The surface this nanobody covered on bacterial 2-(1,2-epoxy-1,2-dihydrophenyl)acetyl-CoA isomerase was made mostly of loops, with some helix alongside, and mixed proline and aliphatic side chains with charged ones. All the structures and binding outcomes described here were computed, and none was measured.

Target sequence: MSATQMQLGDVAVSIEDGIATLTLDRRPHNAITTETAVALAEFFRSAAERSDVRVVLLTAAGPIFCAGADIGDMSGIAERTTLDYRNGYTAHTKLFEAMWETEVPVISAVGGKVAGIGWMLALLADLVVADQDVRWTHTFTRRGMVPHAGDPYFLTRLIPFRRLMEISLLSDGVSGSTLEEWGIVNRAVPADAVVATARELAERLAVGPTRSLGMTKQLYRRALDLPIQAALTDERASVALIATTHDRAEGLAAFVEGRPPVFLGR

Starting nanobody: DVQLVESGGGLVQPGGSLRLSCAASESISNIIVMAWYRQGPGEQRELVAVIFGPDFRYYADSVKGRFTISRDNAKNMVYLLMSNLRPEDTAVYYCNRDPNAPWGQGTQVTVSS

Residues are numbered sequentially along each chain, without an antibody scheme. In the starting model, CDR1 lay over the target's Pro28, His29 and Ile64 and reached Arg143. The aromatic residues of CDR2 covered the region around Pro63, Ile64 and Lys113, while CDR3 met the loop bearing Arg26 and Arg27. Each step made one mutation in the parent sequence, meaning the best design up to that point.

The first mutation, Asp55Leu in CDR2, was expected to give a much weaker binder. The aspartate had no persistent partner on the target, yet with leucine there the nanobody could no longer be placed reliably. The contacts did not explain this, although trading a charge for a greasy side chain near the target's Lys113 and Arg142 may have been unfavorable.

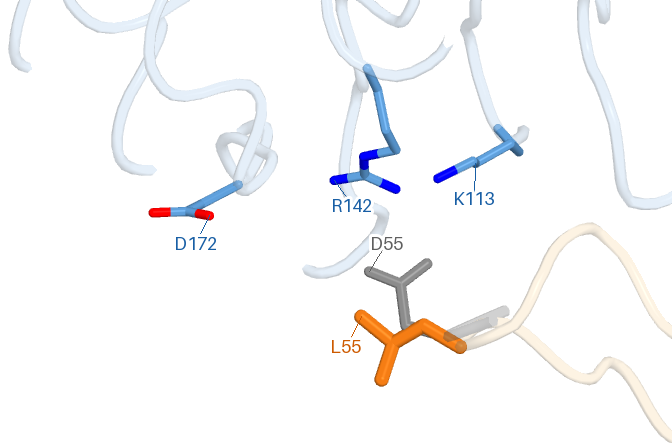
Asp55Leu overlaid on the parent's pose, with the old side chain in gray, the new one in orange and target residues Lys113, Arg142 and Asp172 in blue. These views use one predicted model apiece and draw its polar contacts as dashes; the description keeps to bonds found in a majority of the models.

Val33Thr, in CDR1, also gave what was predicted to be a far weaker binder. Valine had nestled against the target's Pro28, His29 and Ile64, whereas the threonine variant had no convincing binding mode. The two side chains are nearly the same shape, so the likely cost was putting a hydroxyl where a methyl had met a largely nonpolar surface.

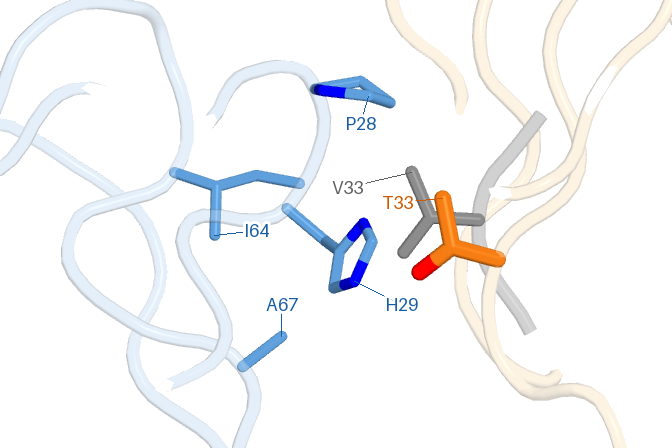
Val33Thr beside target residues Pro28, His29, Ile64 and Ala67.

With Tyr58Arg in CDR2, the expectation was again a much weaker binder. The tyrosine had rested on the target's Pro63, and its replacement left the docking uncertain. Aromatic rings pair well with proline, and a flexible, charged arginine was probably a poor substitute for that flat face.

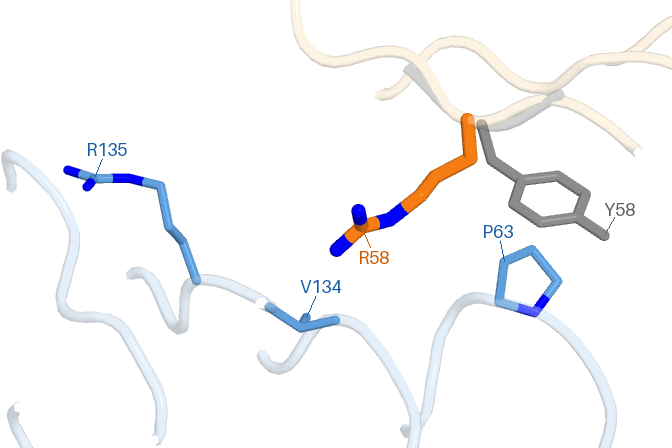
Tyr58Arg superimposed on the parent's pose, with target residues Pro63, Val134 and Arg135.

The next step, Arg97Leu in CDR3, was predicted to weaken binding sharply. The arginine had only grazed the target's Pro28, His29 and Asp73, but the leucine variant yielded no trustworthy complex. Such light contacts hardly accounted for the loss. The positive charge may have offset Asp73, which lay close to the nanobody's own Asp1, or the side chain may have supported the shape of CDR3.

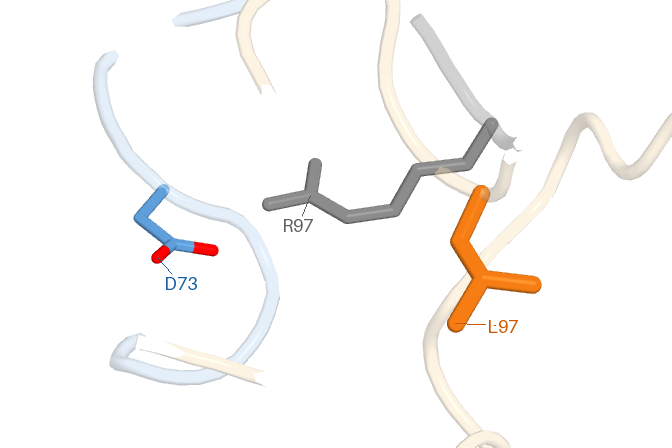
Arg97Leu laid onto the parent's pose near the target's Asp73.

Back in CDR2, Asp55Val was expected to make a far weaker binder. As with leucine, there was no stable contact to lose, yet the model could not settle on a placement. This suggested that the aspartate contributed something beyond direct contact, perhaps long-range attraction or a favorable loop conformation. The starting design remained the parent sequence.

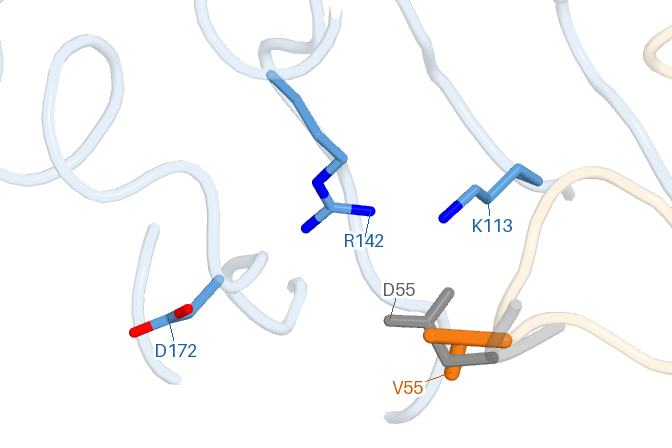
Asp55Val overlaid on the parent's pose, with target residues Lys113, Arg142 and Asp172.

Pro99Glu, in CDR3, produced a design expected to be a much stronger binder. Proline had simply leaned on the target's Arg26 and Arg27. Glutamate still packed against Arg27, but also formed a salt bridge with it, and the two residues were now joined by a main-chain hydrogen bond. Next door, the nanobody's Asp98 gained packing against Arg26. Proline lacks an amide hydrogen and restricts the backbone, so the mutation plausibly helped both by supplying a complementary charge and by letting the main chains pair. This design became the parent sequence.

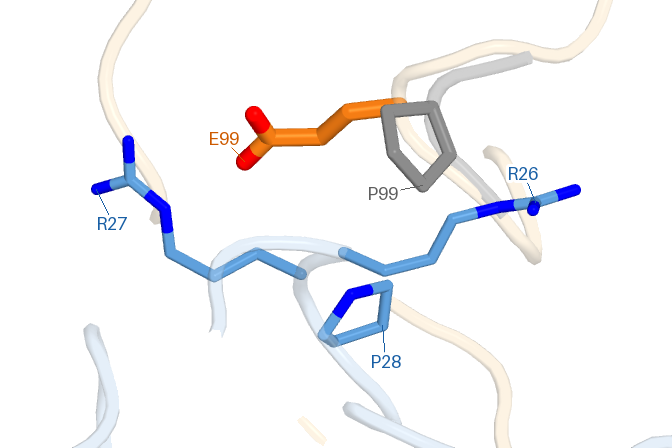
Pro99Glu with target residues Arg26, Arg27 and Pro28.

On that background, Val33Tyr was predicted to be a far weaker binder. Tyrosine kept contact with the target's His29 and reached Ala67, but gave up valine's packing on Pro28 and Ile64. Elsewhere, the nanobody's Ala35, Asp98 and Glu99 lost their packing on Pro28, Arg26 and Arg27, respectively, and a new salt bridge from its Asp55 to Arg142 did not compensate. The ring seemed too large for the site and probably shifted the whole interface.

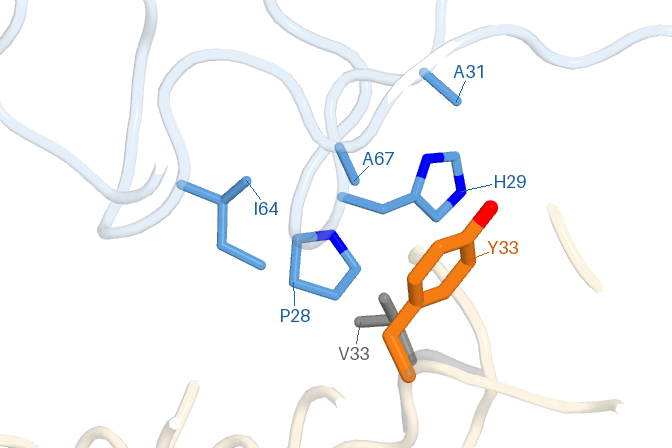
Val33Tyr among target residues Pro28, His29, Ala31, Ile64 and Ala67.

Ile32Phe, in CDR1, left the expected binding essentially unchanged. Phenylalanine lay against the target's Arg143 just as isoleucine had. The larger aromatic surface apparently added nothing useful, and the mutation was not kept.

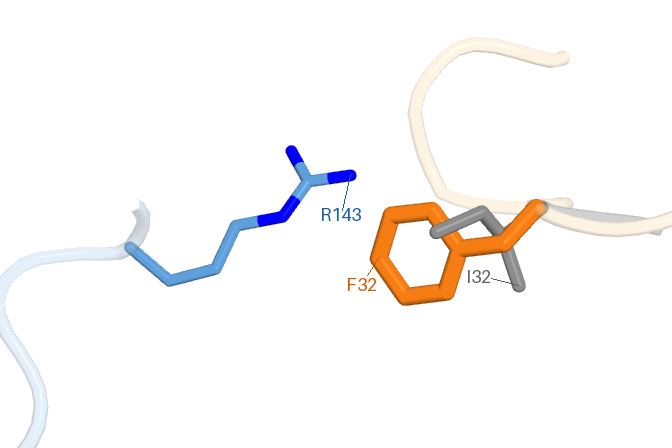
Ile32Phe next to the target's Arg143.

Shortening the same side chain with Ile32Val gave a binder predicted to be about as strong as the parent sequence, which stayed in place. Valine only brushed the target's Arg143, where isoleucine had packed against it. Since that contact could be loosened at no evident cost, nonpolar packing here was probably worth little.

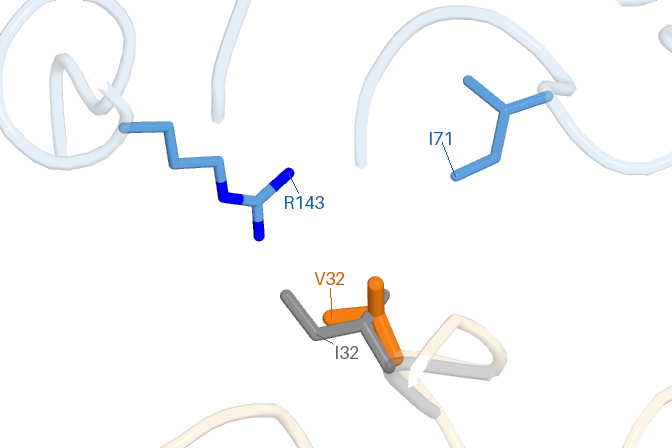
Ile32Val with target residues Ile71 and Arg143.

For Val50Ala in CDR2, the prediction was a much weaker binder. In the parent sequence this valine made only glancing contact with the target's Pro28, Pro63 and Ile64, but with alanine no dependable pose emerged. Direct contact alone did not explain so large an effect. Valine may have filled space between the two target loops or braced the neighboring aromatic residues of CDR2.

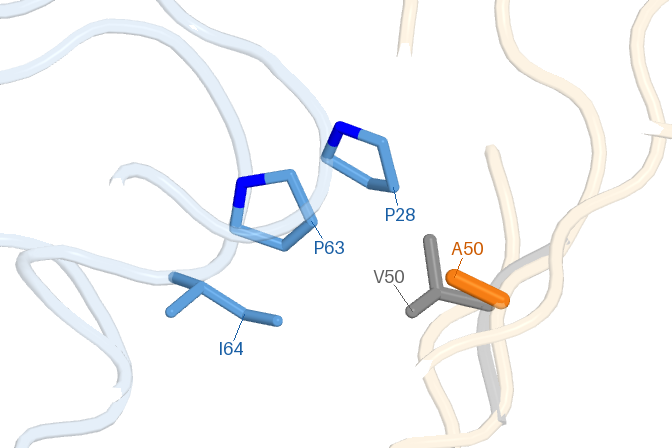
Val50Ala superimposed on the parent's pose, with target residues Pro28, Pro63 and Ile64.

Ile32Asp was expected to make the nanobody a stronger binder. Isoleucine's packing against the target's Arg143 gave way to a salt bridge, and the nanobody's Asp55 gained one with Arg142, so CDR1 and CDR2 now engaged adjacent helical arginines. Given that both larger and smaller nonpolar residues had been neutral at position 32, charge appeared to matter more there than size. The mutation joined Pro99Glu in the parent sequence.

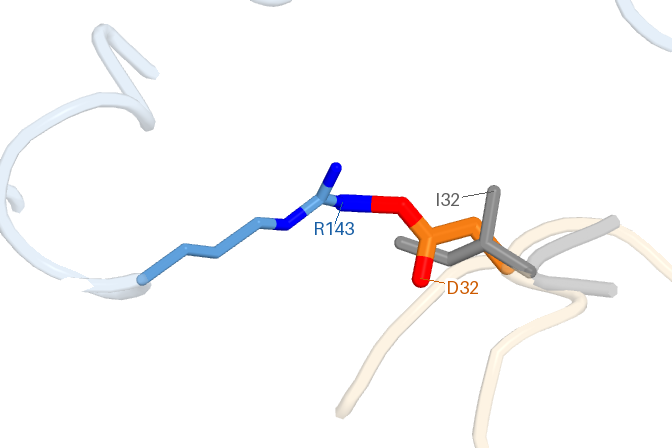
Ile32Asp beside the target's Arg143.

Adding a hydroxyl in CDR2 through Phe56Tyr led to a predicted weaker binder. Phenylalanine had packed against the target's Pro63, Ile64 and Lys113. Tyrosine held on to Ile64 and Lys113 but exchanged the packing on Pro63 for a hydrogen bond to its backbone. Meanwhile, the nanobody's Val33 and Ala35 lost their packing on Pro28, as did Asp98 on Arg26. Accommodating the hydroxyl probably displaced the nanobody enough to cost more than the hydrogen bond returned.

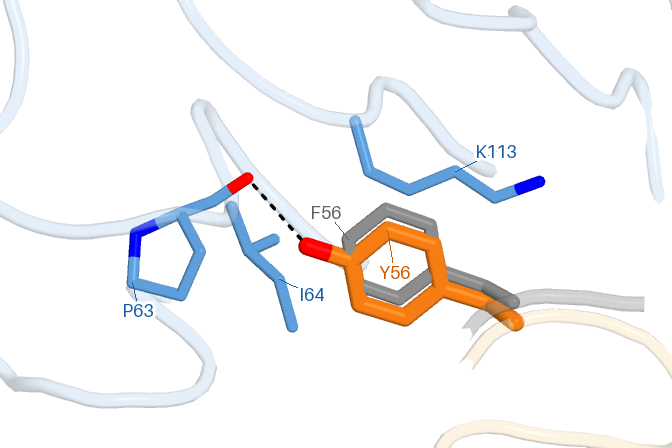
Phe56Tyr with target residues Pro63, Ile64 and Lys113.

Asp55Phe was likewise expected to bind more weakly than the parent sequence. By now the aspartate had a salt bridge to the target's Arg142, and phenylalanine replaced it with only a marginal contact. Losing the charge pair was a reasonable explanation, though the earlier substitutions showed that the position was sensitive even without that bridge.

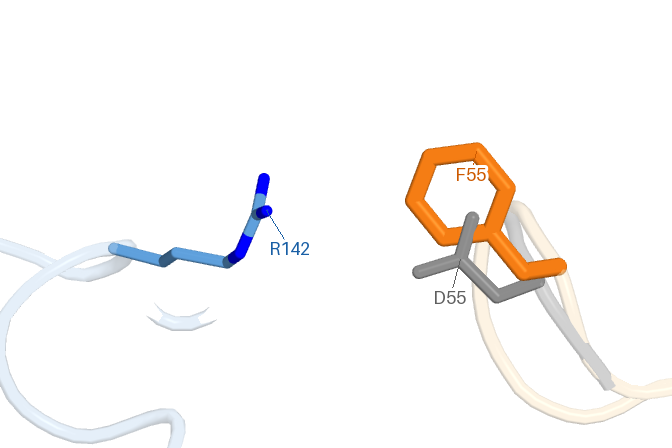
Asp55Phe near the target's Arg142.

The Phe56Ile step gave a design expected to be a much weaker binder. With the ring removed from the target's Pro63, Ile64 and Lys113, the nanobody had no well-defined position. Isoleucine is also hydrophobic, so taken with the tyrosine result, this pointed to a need for the reach and flatness of an unsubstituted ring.

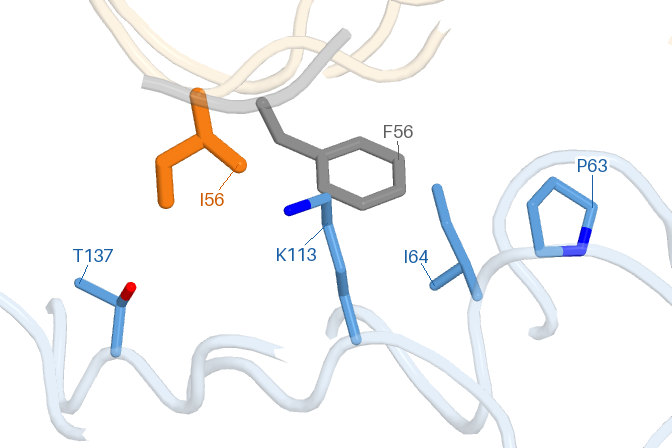
Phe56Ile laid onto the parent's pose, with target residues Pro63, Ile64, Lys113 and Thr137.

With Asp55Ile, predicted binding was far weaker. The salt bridge to the target's Arg142 disappeared, and isoleucine merely skimmed Arg135. Every hydrophobic replacement tried here had fared worse than aspartate, consistent with a preference for an acidic residue beside this basic part of the target. The contacts did not make clear why the aliphatic residues cost more than phenylalanine.

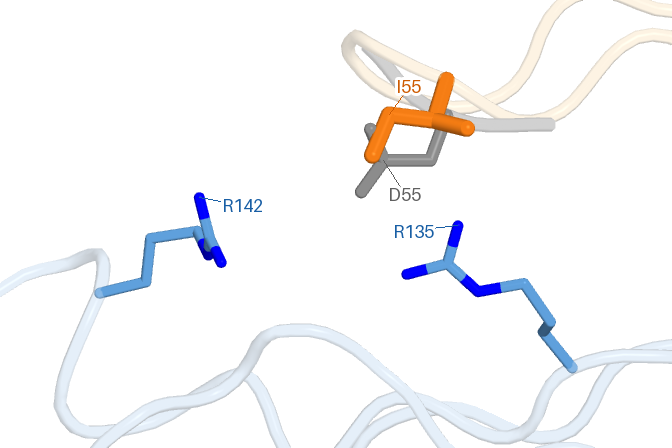
Asp55Ile with target residues Arg135 and Arg142.

The best design overall carried Ile32Asp and Pro99Glu. It was expected to be a much stronger binder than the starting nanobody, and its interface was modelled with confidence.

Final nanobody: DVQLVESGGGLVQPGGSLRLSCAASESISNIDVMAWYRQGPGEQRELVAVIFGPDFRYYADSVKGRFTISRDNAKNMVYLLMSNLRPEDTAVYYCNRDENAPWGQGTQVTVSS

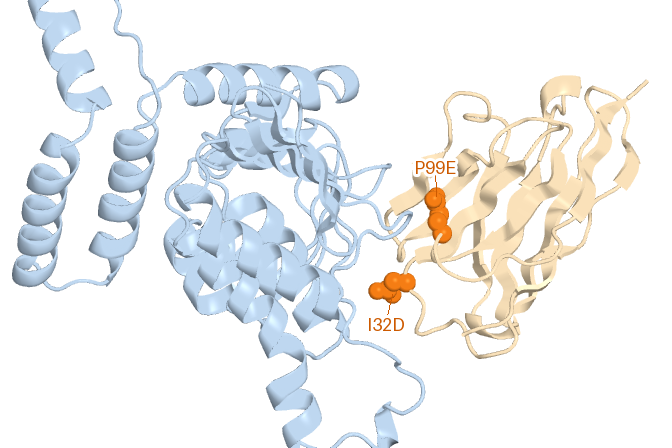
The whole final complex, with the target in pale blue, the nanobody in pale orange and the side chains introduced by Ile32Asp and Pro99Glu as orange spheres.

Against this target, the predictions favored a closely fitted nonpolar center flanked by acidic residues facing arginines. On the nanobody, that meant Asp32 for the target's Arg143, Asp55 for Arg142, Asp98 for Arg26 and His29, and Glu99 for Arg27, where backbone pairing accompanied the salt bridge. Over the target's Pro28, Pro63 and Ile64, they favored valines at nanobody positions 33 and 50, phenylalanine at 56 and tyrosine at 58. The nanobody's Ala35, Leu47 and Phe52 completed that packing, although, like Asp98, they were never varied. The changes to avoid were hydrophobic residues at 55, leucine in place of Arg97, and disturbances to the central fit: polarity or bulk at 33, a smaller residue at 50, a hydroxyl or a branched aliphatic chain at 56, and arginine in place of the ring at 58.